The binder, an antibody Fv, covered a patch of helices and adjoining loops on a LysM peptidoglycan-binding domain-containing protein from Chloroflexota. This surface mixed charged side chains with exposed nonpolar ones, among them tryptophan, methionine and proline. All structures and binding effects described here were computed, and however plausible they seem, none was measured.

Target sequence: MSKEAFDRQDHKTSKPKAGATVFKGSHTVKTGETLSQIAQEHYGSPDREKWMAIFEANKEVIGDNPSALKVGQVIRIPKL

Starting design: VH: EVQLVESGGGLVKPGGSLRLSCAASGFTFSKFGMSWVRQTPEKRLEWVATISSVGEYQYFPDSVQGRFTISRDNAKNSLYLQMNSLRAEDTAVYYCARDLDYTGEGGDGSWGQGTTVTVSS VL: DIVMTQTPLSLSVTPGQPASISCKSSQSVLFNDEDNYLNWYLQKPGQSPQLLIYLASKRASGVPDRFSGSGSGTDFTLKISRVEAEDVGVYYCLQDLVYPYTFGGGTKVEIK

Predicted structure:
């Protein structure tokens, strides 16, 4: 694991432990989609815990605002 | 009725370790994320850690990242906080809290009674 | 980190009179133009904090309707329509939209 990857992850609060995250697939954001809707699709639940797991695993793509998804972003779906 | 009971607090020297426990009852423990929140002597509230309902993800603020570990045993309805490399600024009352259920009935925001950790020379 | 600022720091109220507490966040806590992840807690003397309001405006189980929350985005208010002796304590706001979860500094409410 590169130092750059560790440094990026280590400087963000509330991130998964290094090497702990397992992904089950990818999701390309569609028009009008929210993280809660994506969580509903992949986990059967739109609950905060579910969409938060997606958000935290994809902060490098989504940024700091969980409401700021953009059409066409490719995000990875963590295995719960 | 949701009940959360913390234990394991005490007096410890800087650099020492403590393990806190929280016994949960009155709800399906495995369906909820759990958190530790602490209250400093100045009465400031600080979030300390969160663990997901099955335990796959753990989250910490920078102030404790790398020193504290959160875990749960869903078969025993128990939540744990392992605190290492303790510092004077970790002195606080530590509370166990269930995450709020924003999709269900919501509104049961019970915290435990707290357990006191004192880090002093 | 989202900074939560409460005002006033303390407030002394005649029983039966209204009280109002402000909480301002340094960033919006509104999720998808739908829900504000802003909660209010009361810590009565000698007790642990208890939830009063969640999602900015929803009363927790068992909380009297004299407590109400309002606001959106960055500006939030907790109101007590008629303060009673049992309402004394320290009130805290909390944002739980993003980690780290952050609390306001507290507002002490006393009876005069």
């Amino acid at each position: 694991m590169s130092k750059e990857a560790f440094d990026r992850q280590d400087h963000k609060t509330s991130k998964p432990k290094a090497g702990a995250t397992v992904f089950k697939g990818s999701h390309t954001v569609k028009t009008g989609e929210t993280l809660s809707q994506i969580a509903q699709e992949h986990y059967g639940s739109p609950d905060r815990e579910k969409w938060m797991a997606i958000f935290e695993a994809n902060k490098e793509v989504i940024g700091d605002n969980p409401s700021a998804l953009k059409v066409g972003q490719v995000i990875r779906i963590p295995k719960l | 009725e949701v009940q959360l009971v913390e234990s394991g607090g005490g007096l410890v020297k800087p650099g020492g370790s403590l393990r806190l426990s929280c016994a949960a009852s009155g709800f399906t423990f495995s369906k909820f994320g759990m958190s530790w929140v602490r209250q400093t002597p100045e009465k400031r509230l600080e979030w300390v850690a969160t663990i997901s309902s099955v335990g796959e993800y753990q989250y910490f603020p920078d102030s404790v990242q790398g020193r504290f570990t959160i875990s749960r045993d869903n078969a025993k309805n128990s939540l744990y906080l392992q605190m290492n490399s303790l510092r004077a600024e970790d002195t606080a009352v530590y509370y166990c809290a269930r995450d709020l259920d924003y999709t269900g009935e919501g509104g049961d925001g019970s915290w435990g009674q707290g357990t006191t950790v004192t880090v002093s020379s | 980190d989202i900074v939560m600022t409460q005002t006033p720091l303390s407030l002394s109220v005649t029983p039966g009179q209204p009280a109002s507490i402000s909480c301002k966040s340094s960033q919006s806590v509104l999720f998808n133009d739908e829900d504000n992840y802003l909660n209010w807690y009361l810590q009565k003397p000698g007790q642990s904090p208890q939830l009063l309001i969640y999602l900015a405006s929803k009363r927790a189980s068992g909380v009297p309707d004299r407590f109400s929350g309002s606001g959106s985005g960055t500006d939030f208010t907790l109101k007590i329509s008629r303060v009673e002796a049992e309402d004394v304590g320290v009130y805290y706001c909390l944002q739980d939209l993003v980690y780290p979860y952050t609390f306001g500094g507290g507002t002490k409410v006393e009876i005069k």

Residues were numbered sequentially along each chain, not by an antibody convention. Binder residues are marked VH or VL, and all others belong to the target. Each round applied mutations to the best design so far, called the template.

## Round 1: VH Y59H

With VH Y59H in place, predicted binding was much weaker than for the template. VH Tyr59, in CDR-H2, had rested against the helical residue Glu56 of the target, whereas the histidine variant could not be placed with confidence. Histidine is smaller and more polar, so it may have supplied too little surface at this spot. The mutation was discarded.

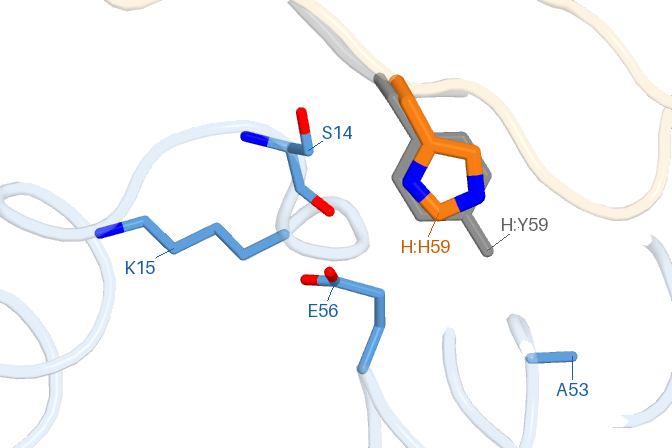
VH Y59H overlaid on the template's pose near Ala53 and Glu56, with the old side chain in gray, the new one in orange and target residues in blue. Dashes in these pictures mark polar contacts in a single prediction; the text counts only contacts that most of the models share.

## Round 2: VH G33N, S52N and T103K

Predicted binding with VH G33N, S52N and T103K held about level. In CDR-H3, VH Lys103 formed a salt bridge with Asp47, although it gave up the threonine's contact with Pro46. An unfavorable approach between the like charges of VH Asp101 and Asp47 also disappeared.

The hold on Glu49, however, loosened. VH Asn33 only grazed it where glycine had made a backbone hydrogen bond, VH Asn52 lost the serine's contact, and VH Ser53 lost its backbone bond. VH Glu56 also left Leu80. Gains and losses may have cancelled, and the template was unchanged.

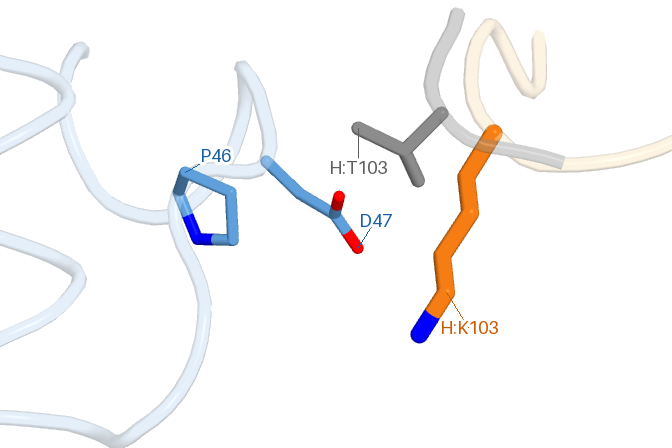
VH T103K beside Pro46 and Asp47.

## Round 3: VH Y59F, VH Y102D and VL Y37R

Applied to the template, VH Y59F, VH Y102D and VL Y37R strongly disfavored binding in the prediction. The original tyrosines had met Glu56 (VH Tyr59), Arg48 (VH Tyr102), and Arg48 and Trp51 (VL Tyr37). No reliable complex was obtained without them. Aspartate could in principle pair with Arg48 but lacks a ring to lie against it, and a new arginine could repel it. No single mutation could be blamed, and all were dropped.

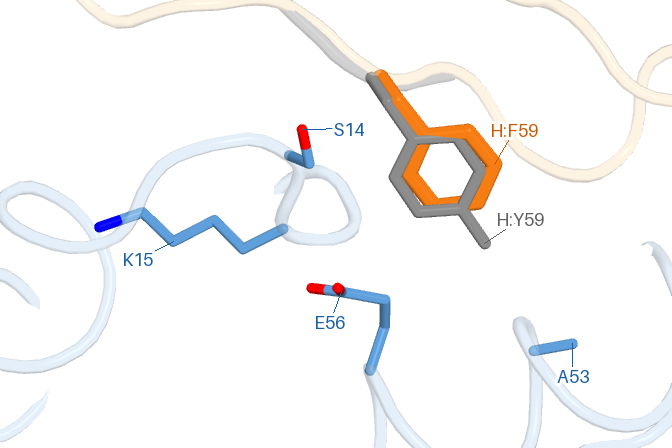
VH Y59F superimposed on the template's pose near Ala53 and Glu56.

## Round 4: VH Y57R

Given VH Y57R, computed binding dropped sharply. VH Tyr57, in CDR-H2, had lain against Ala53 and Leu80 and hydrogen-bonded to the backbone of Lys79. The arginine variant had no dependable placement. A flexible, charged side chain probably suited these nonpolar neighbors less well than a rigid ring with a hydroxyl at its tip. The tyrosine was retained.

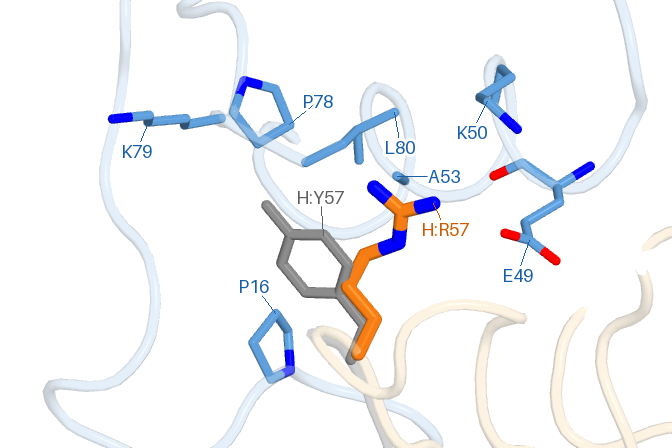
VH Y57R overlaid on the template's pose among Ala53, Lys79 and Leu80.

## Round 5: VL Y101Q

In models of the complex, the VL Y101Q variant bound far less favorably than the template. VL Tyr101, in CDR-L3, had both hydrogen-bonded to Arg48 and pressed against it, while the variant's position was left uncertain. Glutamine can form hydrogen bonds, but it likely lacked the reach and flat face needed to engage the arginine in the same way. It was not adopted.

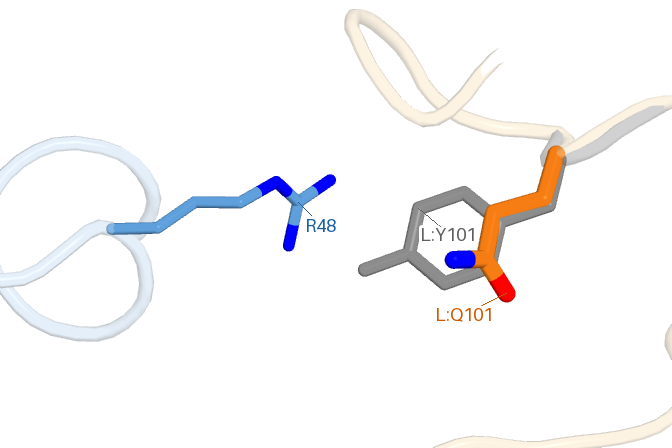
VL Y101Q next to Arg48, shown on the template's pose.

## Round 6: VH E56Q, VL L97F and VL Y99D

Computationally, the binder carrying VH E56Q, VL L97F and VL Y99D bound very unfavorably compared with the template. VH Glu56 had touched Leu80, and in CDR-L3, VL Leu97 had met Trp51 and Pro66 while VL Tyr99 covered Met52 and Glu56. No trustworthy arrangement emerged for the variant. Exchanging a ring for a negative charge near the target's Glu56 was a plausible liability, though the round did not isolate it. The set was rejected.

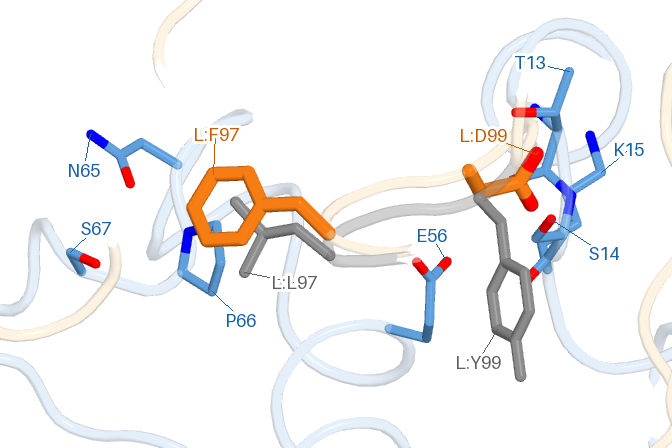
VL Y99D and L97F placed on the template's pose, with Glu56, Asn65 and Pro66 among the target residues drawn.

## Round 7: VH G33Y

With VH G33Y in place, modelled binding was about the same as for the template. The backbone hydrogen bond from VH Gly33, in CDR-H1, to Glu49 gave way to a contact between the new ring and the target's Glu56. The binder also sat differently on the target. The level outcome therefore suggested an alternative fit, and did not show that the original one had room for a tyrosine. Glycine was kept.

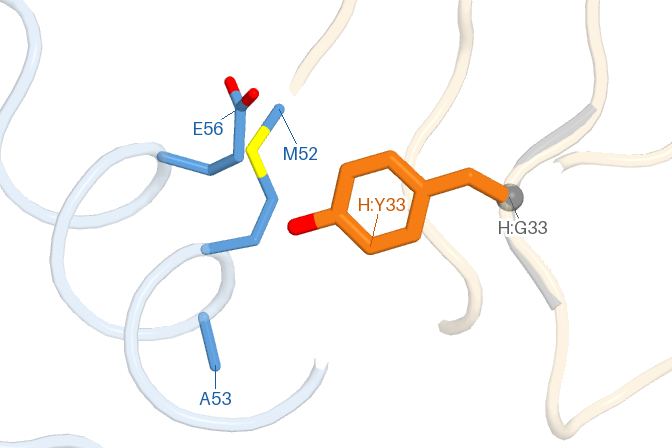
VH G33Y near Met52, Ala53 and Glu56, with the old binder laid onto the new pose.

## Round 8: VH Q58T

Predicted binding with VH Q58T worsened greatly. VH Gln58 had made no lasting contact with the target, yet the threonine variant could not be positioned reliably. The contacts did not explain this. One possibility was that a branched side chain disturbed CDR-H2 between the contacting residues VH Tyr57 and Tyr59. The template stood.

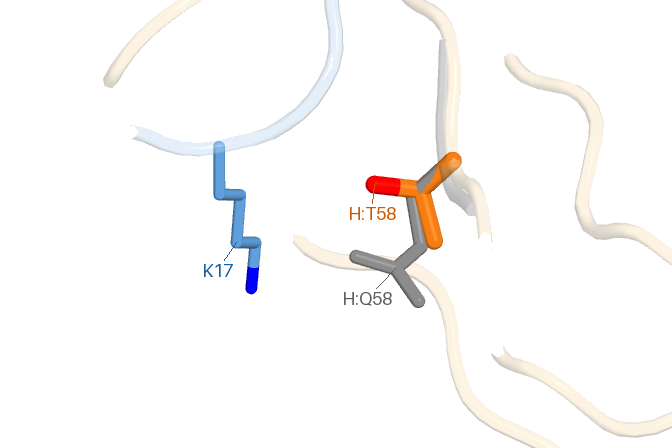
VH Q58T and the target's Lys17, shown on the template's pose.

## Round 9: VH E56D

Applied to the template, VH E56D was predicted to disfavor binding heavily. VH Glu56, in CDR-H2, had leaned on Leu80 at the end of the target chain, and the aspartate variant yielded no credible complex. Aspartate keeps the negative charge but holds it closer to the backbone, which may have suited the loop or the nearby leucine poorly. That contact alone hardly accounted for so large an effect. The mutation was set aside.

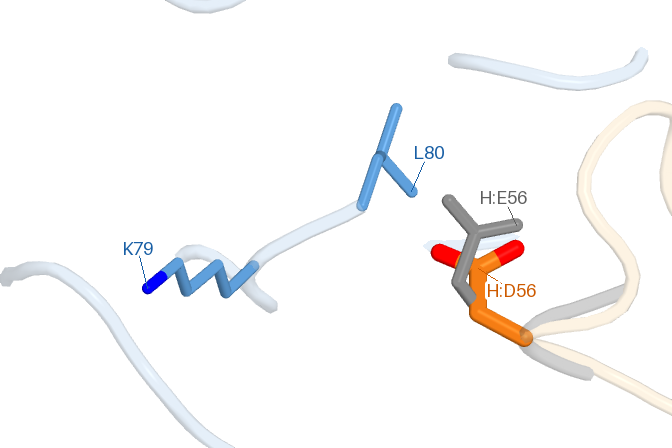
VH E56D superimposed on the template's pose beside Lys79 and Leu80.

## Round 10: VL Y99L

Given VL Y99L, expected binding fell steeply. VL Tyr99 had spanned the helical residues Met52 and Glu56, and with leucine the binder's placement became uncertain. Leucine is a reasonable partner for methionine, so nonpolar character alone appeared insufficient. The length, ring or hydroxyl of tyrosine may have been needed, and it remained in the template.

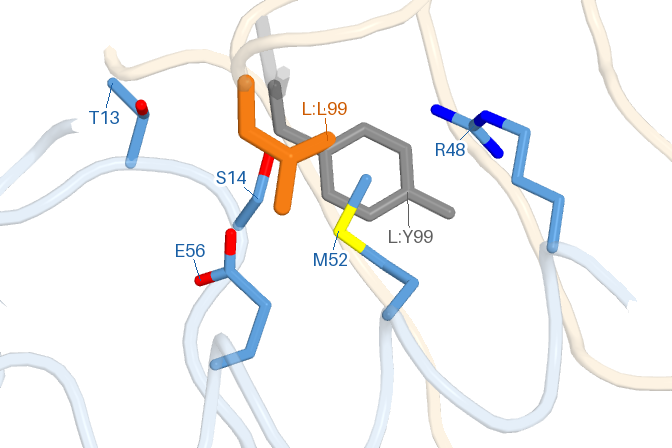
VL Y99L overlaid on the template's pose near Met52 and Glu56.

## Round 11: VH S52R, VL F31I and VL Y99F

In models of the complex, the variant with VH S52R, VL F31I and VL Y99F bound much less favorably than the template. VH Ser52 had adjoined Glu49, VL Phe31 in CDR-L1 had sat against Ser36, Trp51 and Pro66, and VL Tyr99 had met Met52 and Glu56. The new contacts could not be established. Crowding by the arginine, loss of the ring at VL position 31 or loss of the tyrosine hydroxyl could each have contributed. None was carried forward.

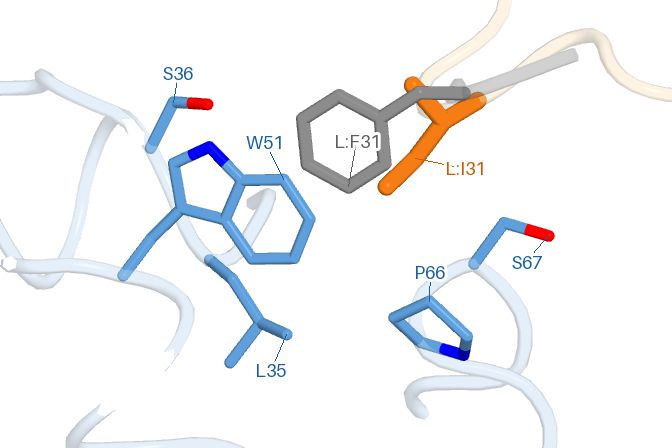
VL F31I among Leu35, Ser36, Trp51 and Pro66.

## Round 12: VL N32H

Computationally, the binder carrying VL N32H bound far more favorably than the template. VL Asn32, in CDR-L1, had contacted Thr34 and Ser67 and hydrogen-bonded to the latter. Histidine kept these partners and the backbone bond to Ser67, reached Leu69, and formed hydrogen bonds to the backbone of Leu35 and Pro66.

The surrounding loop also engaged more closely. VL Leu30 gained a backbone hydrogen bond to Ser67, VL Phe31 reached Leu35, and VL Glu34 bonded to Thr34. A compact ring with polar nitrogens apparently suited this meeting of exposed backbone and nonpolar surface. The variant became the template.

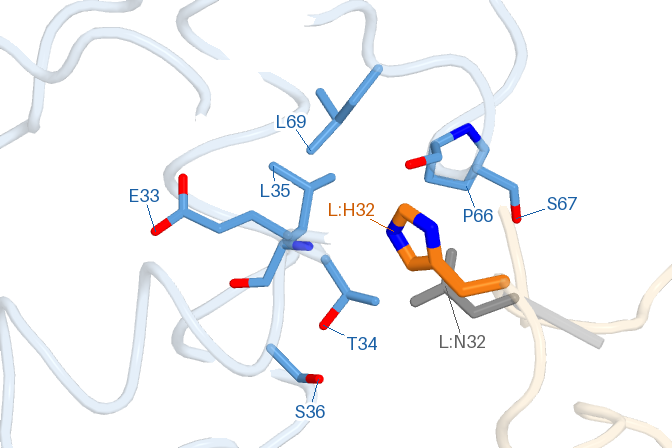
VL N32H with Thr34, Leu35, Pro66, Ser67 and Leu69.

## Round 13: VL Y37M

With VL Y37M in place, predicted binding was much weaker than for the new template. VL Tyr37, in CDR-L1, had lain against Arg48 and Trp51, and in this template it also hydrogen-bonded to Trp51. The methionine variant gave no dependable complex. Like the arginine tried in round 3, methionine lacks both ring and hydroxyl, which probably mattered here. The tyrosine stayed.

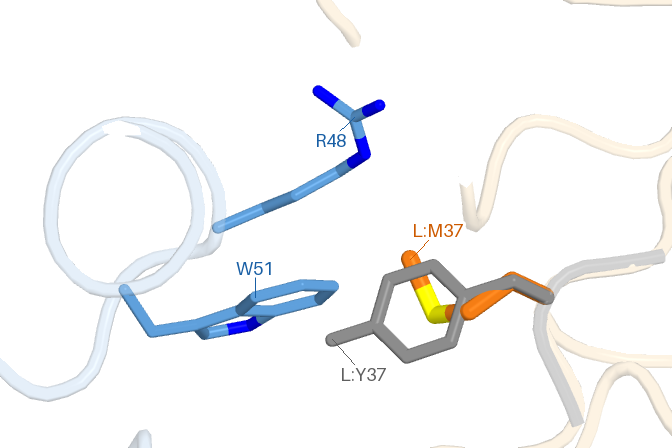
VL Y37M beside Arg48 and Trp51, laid onto the template's pose.

## Round 14: VH D101N, VL D96Q and VL L97F

Predicted binding with VH D101N, VL D96Q and VL L97F improved. VH Asp101, in CDR-H3, had held a negative charge close to Asp47, whereas the neutral asparagine merely brushed it. In CDR-L3, VL Gln96 preserved the backbone hydrogen bond to Arg48 and also lay against that residue. VL Phe97 kept the leucine's contact with Pro66 but not the one with Trp51.

Relief of charge repulsion and a closer fit around Arg48 were both plausible causes, but their shares could not be separated. VL L97F, also present in round 6, was evidently acceptable in this combination. All three mutations entered the template.

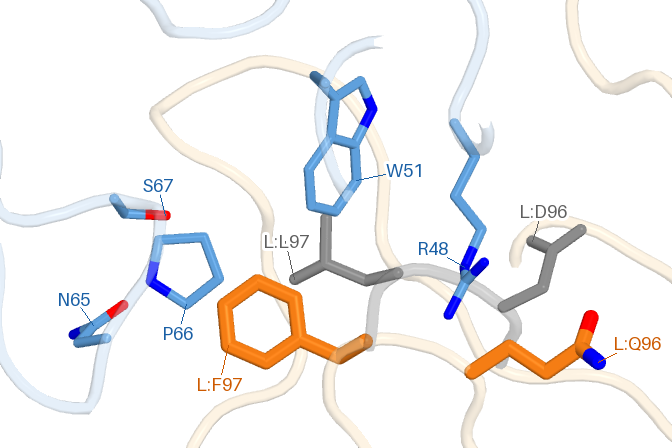
VL L97F and D96Q near Arg48, Trp51 and Pro66.

## Round 15: VH F32P, VL F31I and VL Y101Q

Applied to the template, VH F32P, VL F31I and VL Y101Q strongly disfavored computed binding. VH position 32, in CDR-H1, was only marginally in contact with Glu49 before and after. VL Ile31 retained Trp51 but lost the phenylalanine's contacts with Leu35, Ser36 and Pro66. VL Gln101 scarcely reached Arg48 and lost the hydrogen bond, consistent with round 5.

The binder also shifted, and VH Thr103 lost a backbone hydrogen bond to Asp47. Removal of the VL rings was a likely cause, although proline may also have distorted its loop. The mutations were discarded.

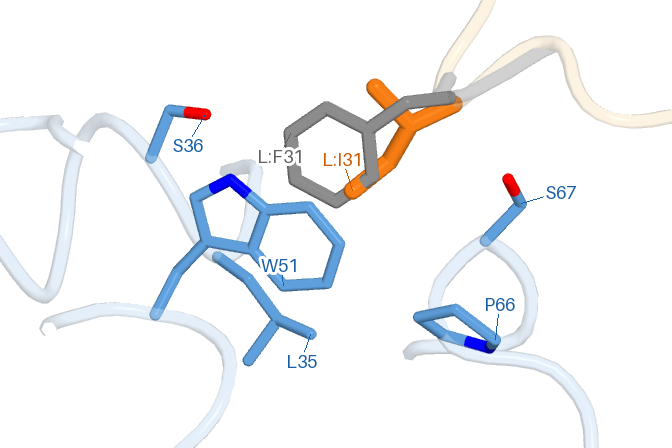
VL F31I with Leu35, Ser36, Trp51, Pro66 and Ser67.

## Round 16: VH E56S

Given VH E56S, predicted binding rose. By this stage VH Glu56 only skimmed Leu80, and serine did the same, so the contacts did not explain the gain. A small, uncharged residue may have been easier to accommodate at this edge. Shortening alone had not helped in round 9, where aspartate kept the charge, and neutral glutamine had been tried only alongside other mutations. Both of those rounds also used an earlier template. The serine was adopted.

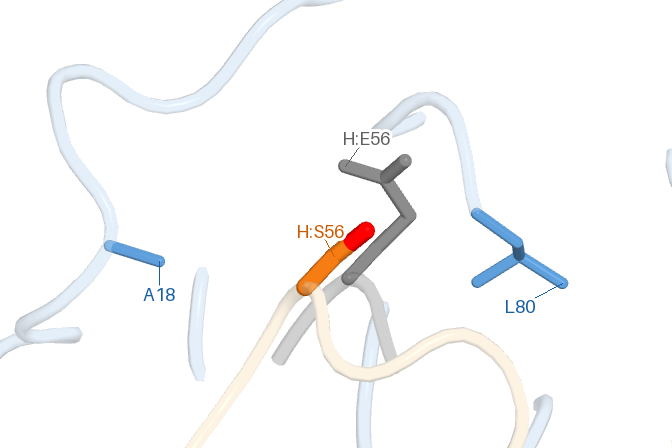
VH E56S near Ala18 and Leu80.

## The final design and the target's preferences

The best design carried VH E56S and D101N with VL N32H, D96Q and L97F. It was predicted to bind far better than the starting design, and its interface was modelled with confidence.

Final design: VH: EVQLVESGGGLVKPGGSLRLSCAASGFTFSKFGMSWVRQTPEKRLEWVATISSVGSYQYFPDSVQGRFTISRDNAKNSLYLQMNSLRAEDTAVYYCARDLNYTGEGGDGSWGQGTTVTVSS VL: DIVMTQTPLSLSVTPGQPASISCKSSQSVLFHDEDNYLNWYLQKPGQSPQLLIYLASKRASGVPDRFSGSGSGTDFTLKISRVEAEDVGVYYCLQQFVYPYTFGGGTKVEIK

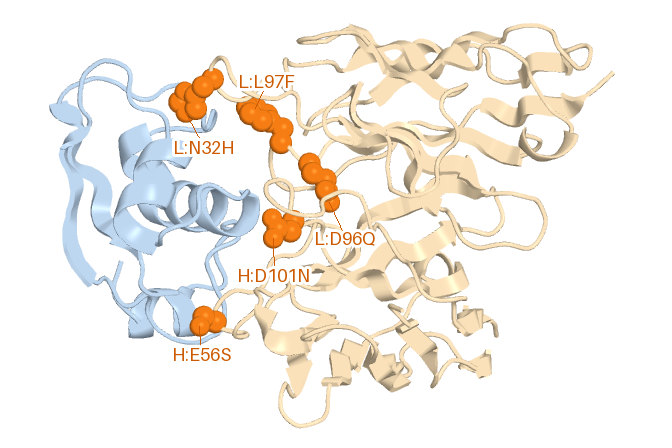
The final complex, with the target in pale blue, the binder in pale orange and the side chains that differ from the start as orange spheres.

The predictions favored aromatic side chains across the target's helical face: VL Tyr37 and Tyr101 around Arg48, VL Tyr99 over Met52 and Glu56, VH Tyr59 at Glu56, and VH Tyr57 beside Lys79 and Leu80. VH Tyr102 against Arg48 and VL Phe31 against Trp51 and Pro66 fitted the same pattern, though they were changed only in combinations. The clearest gain came from histidine at VL position 32, a polar ring able to bond to the target backbone around Leu35, Pro66 and Ser67.

Elsewhere, the favored design had small residues, VH Gly33 and Ser53, hydrogen-bonding to Glu49, and a small neutral one at VH position 56. It also had an uncharged VH Asn101 near Asp47, VL Gln96 at Arg48 and VL Phe97 at Pro66, supported only as a group. The predictions argued against replacing the interface tyrosines with smaller or flexible side chains, against aspartate at VH position 56 or threonine at VH position 58, and, more tentatively, against negative charge beside the target's Asp47 or Glu56.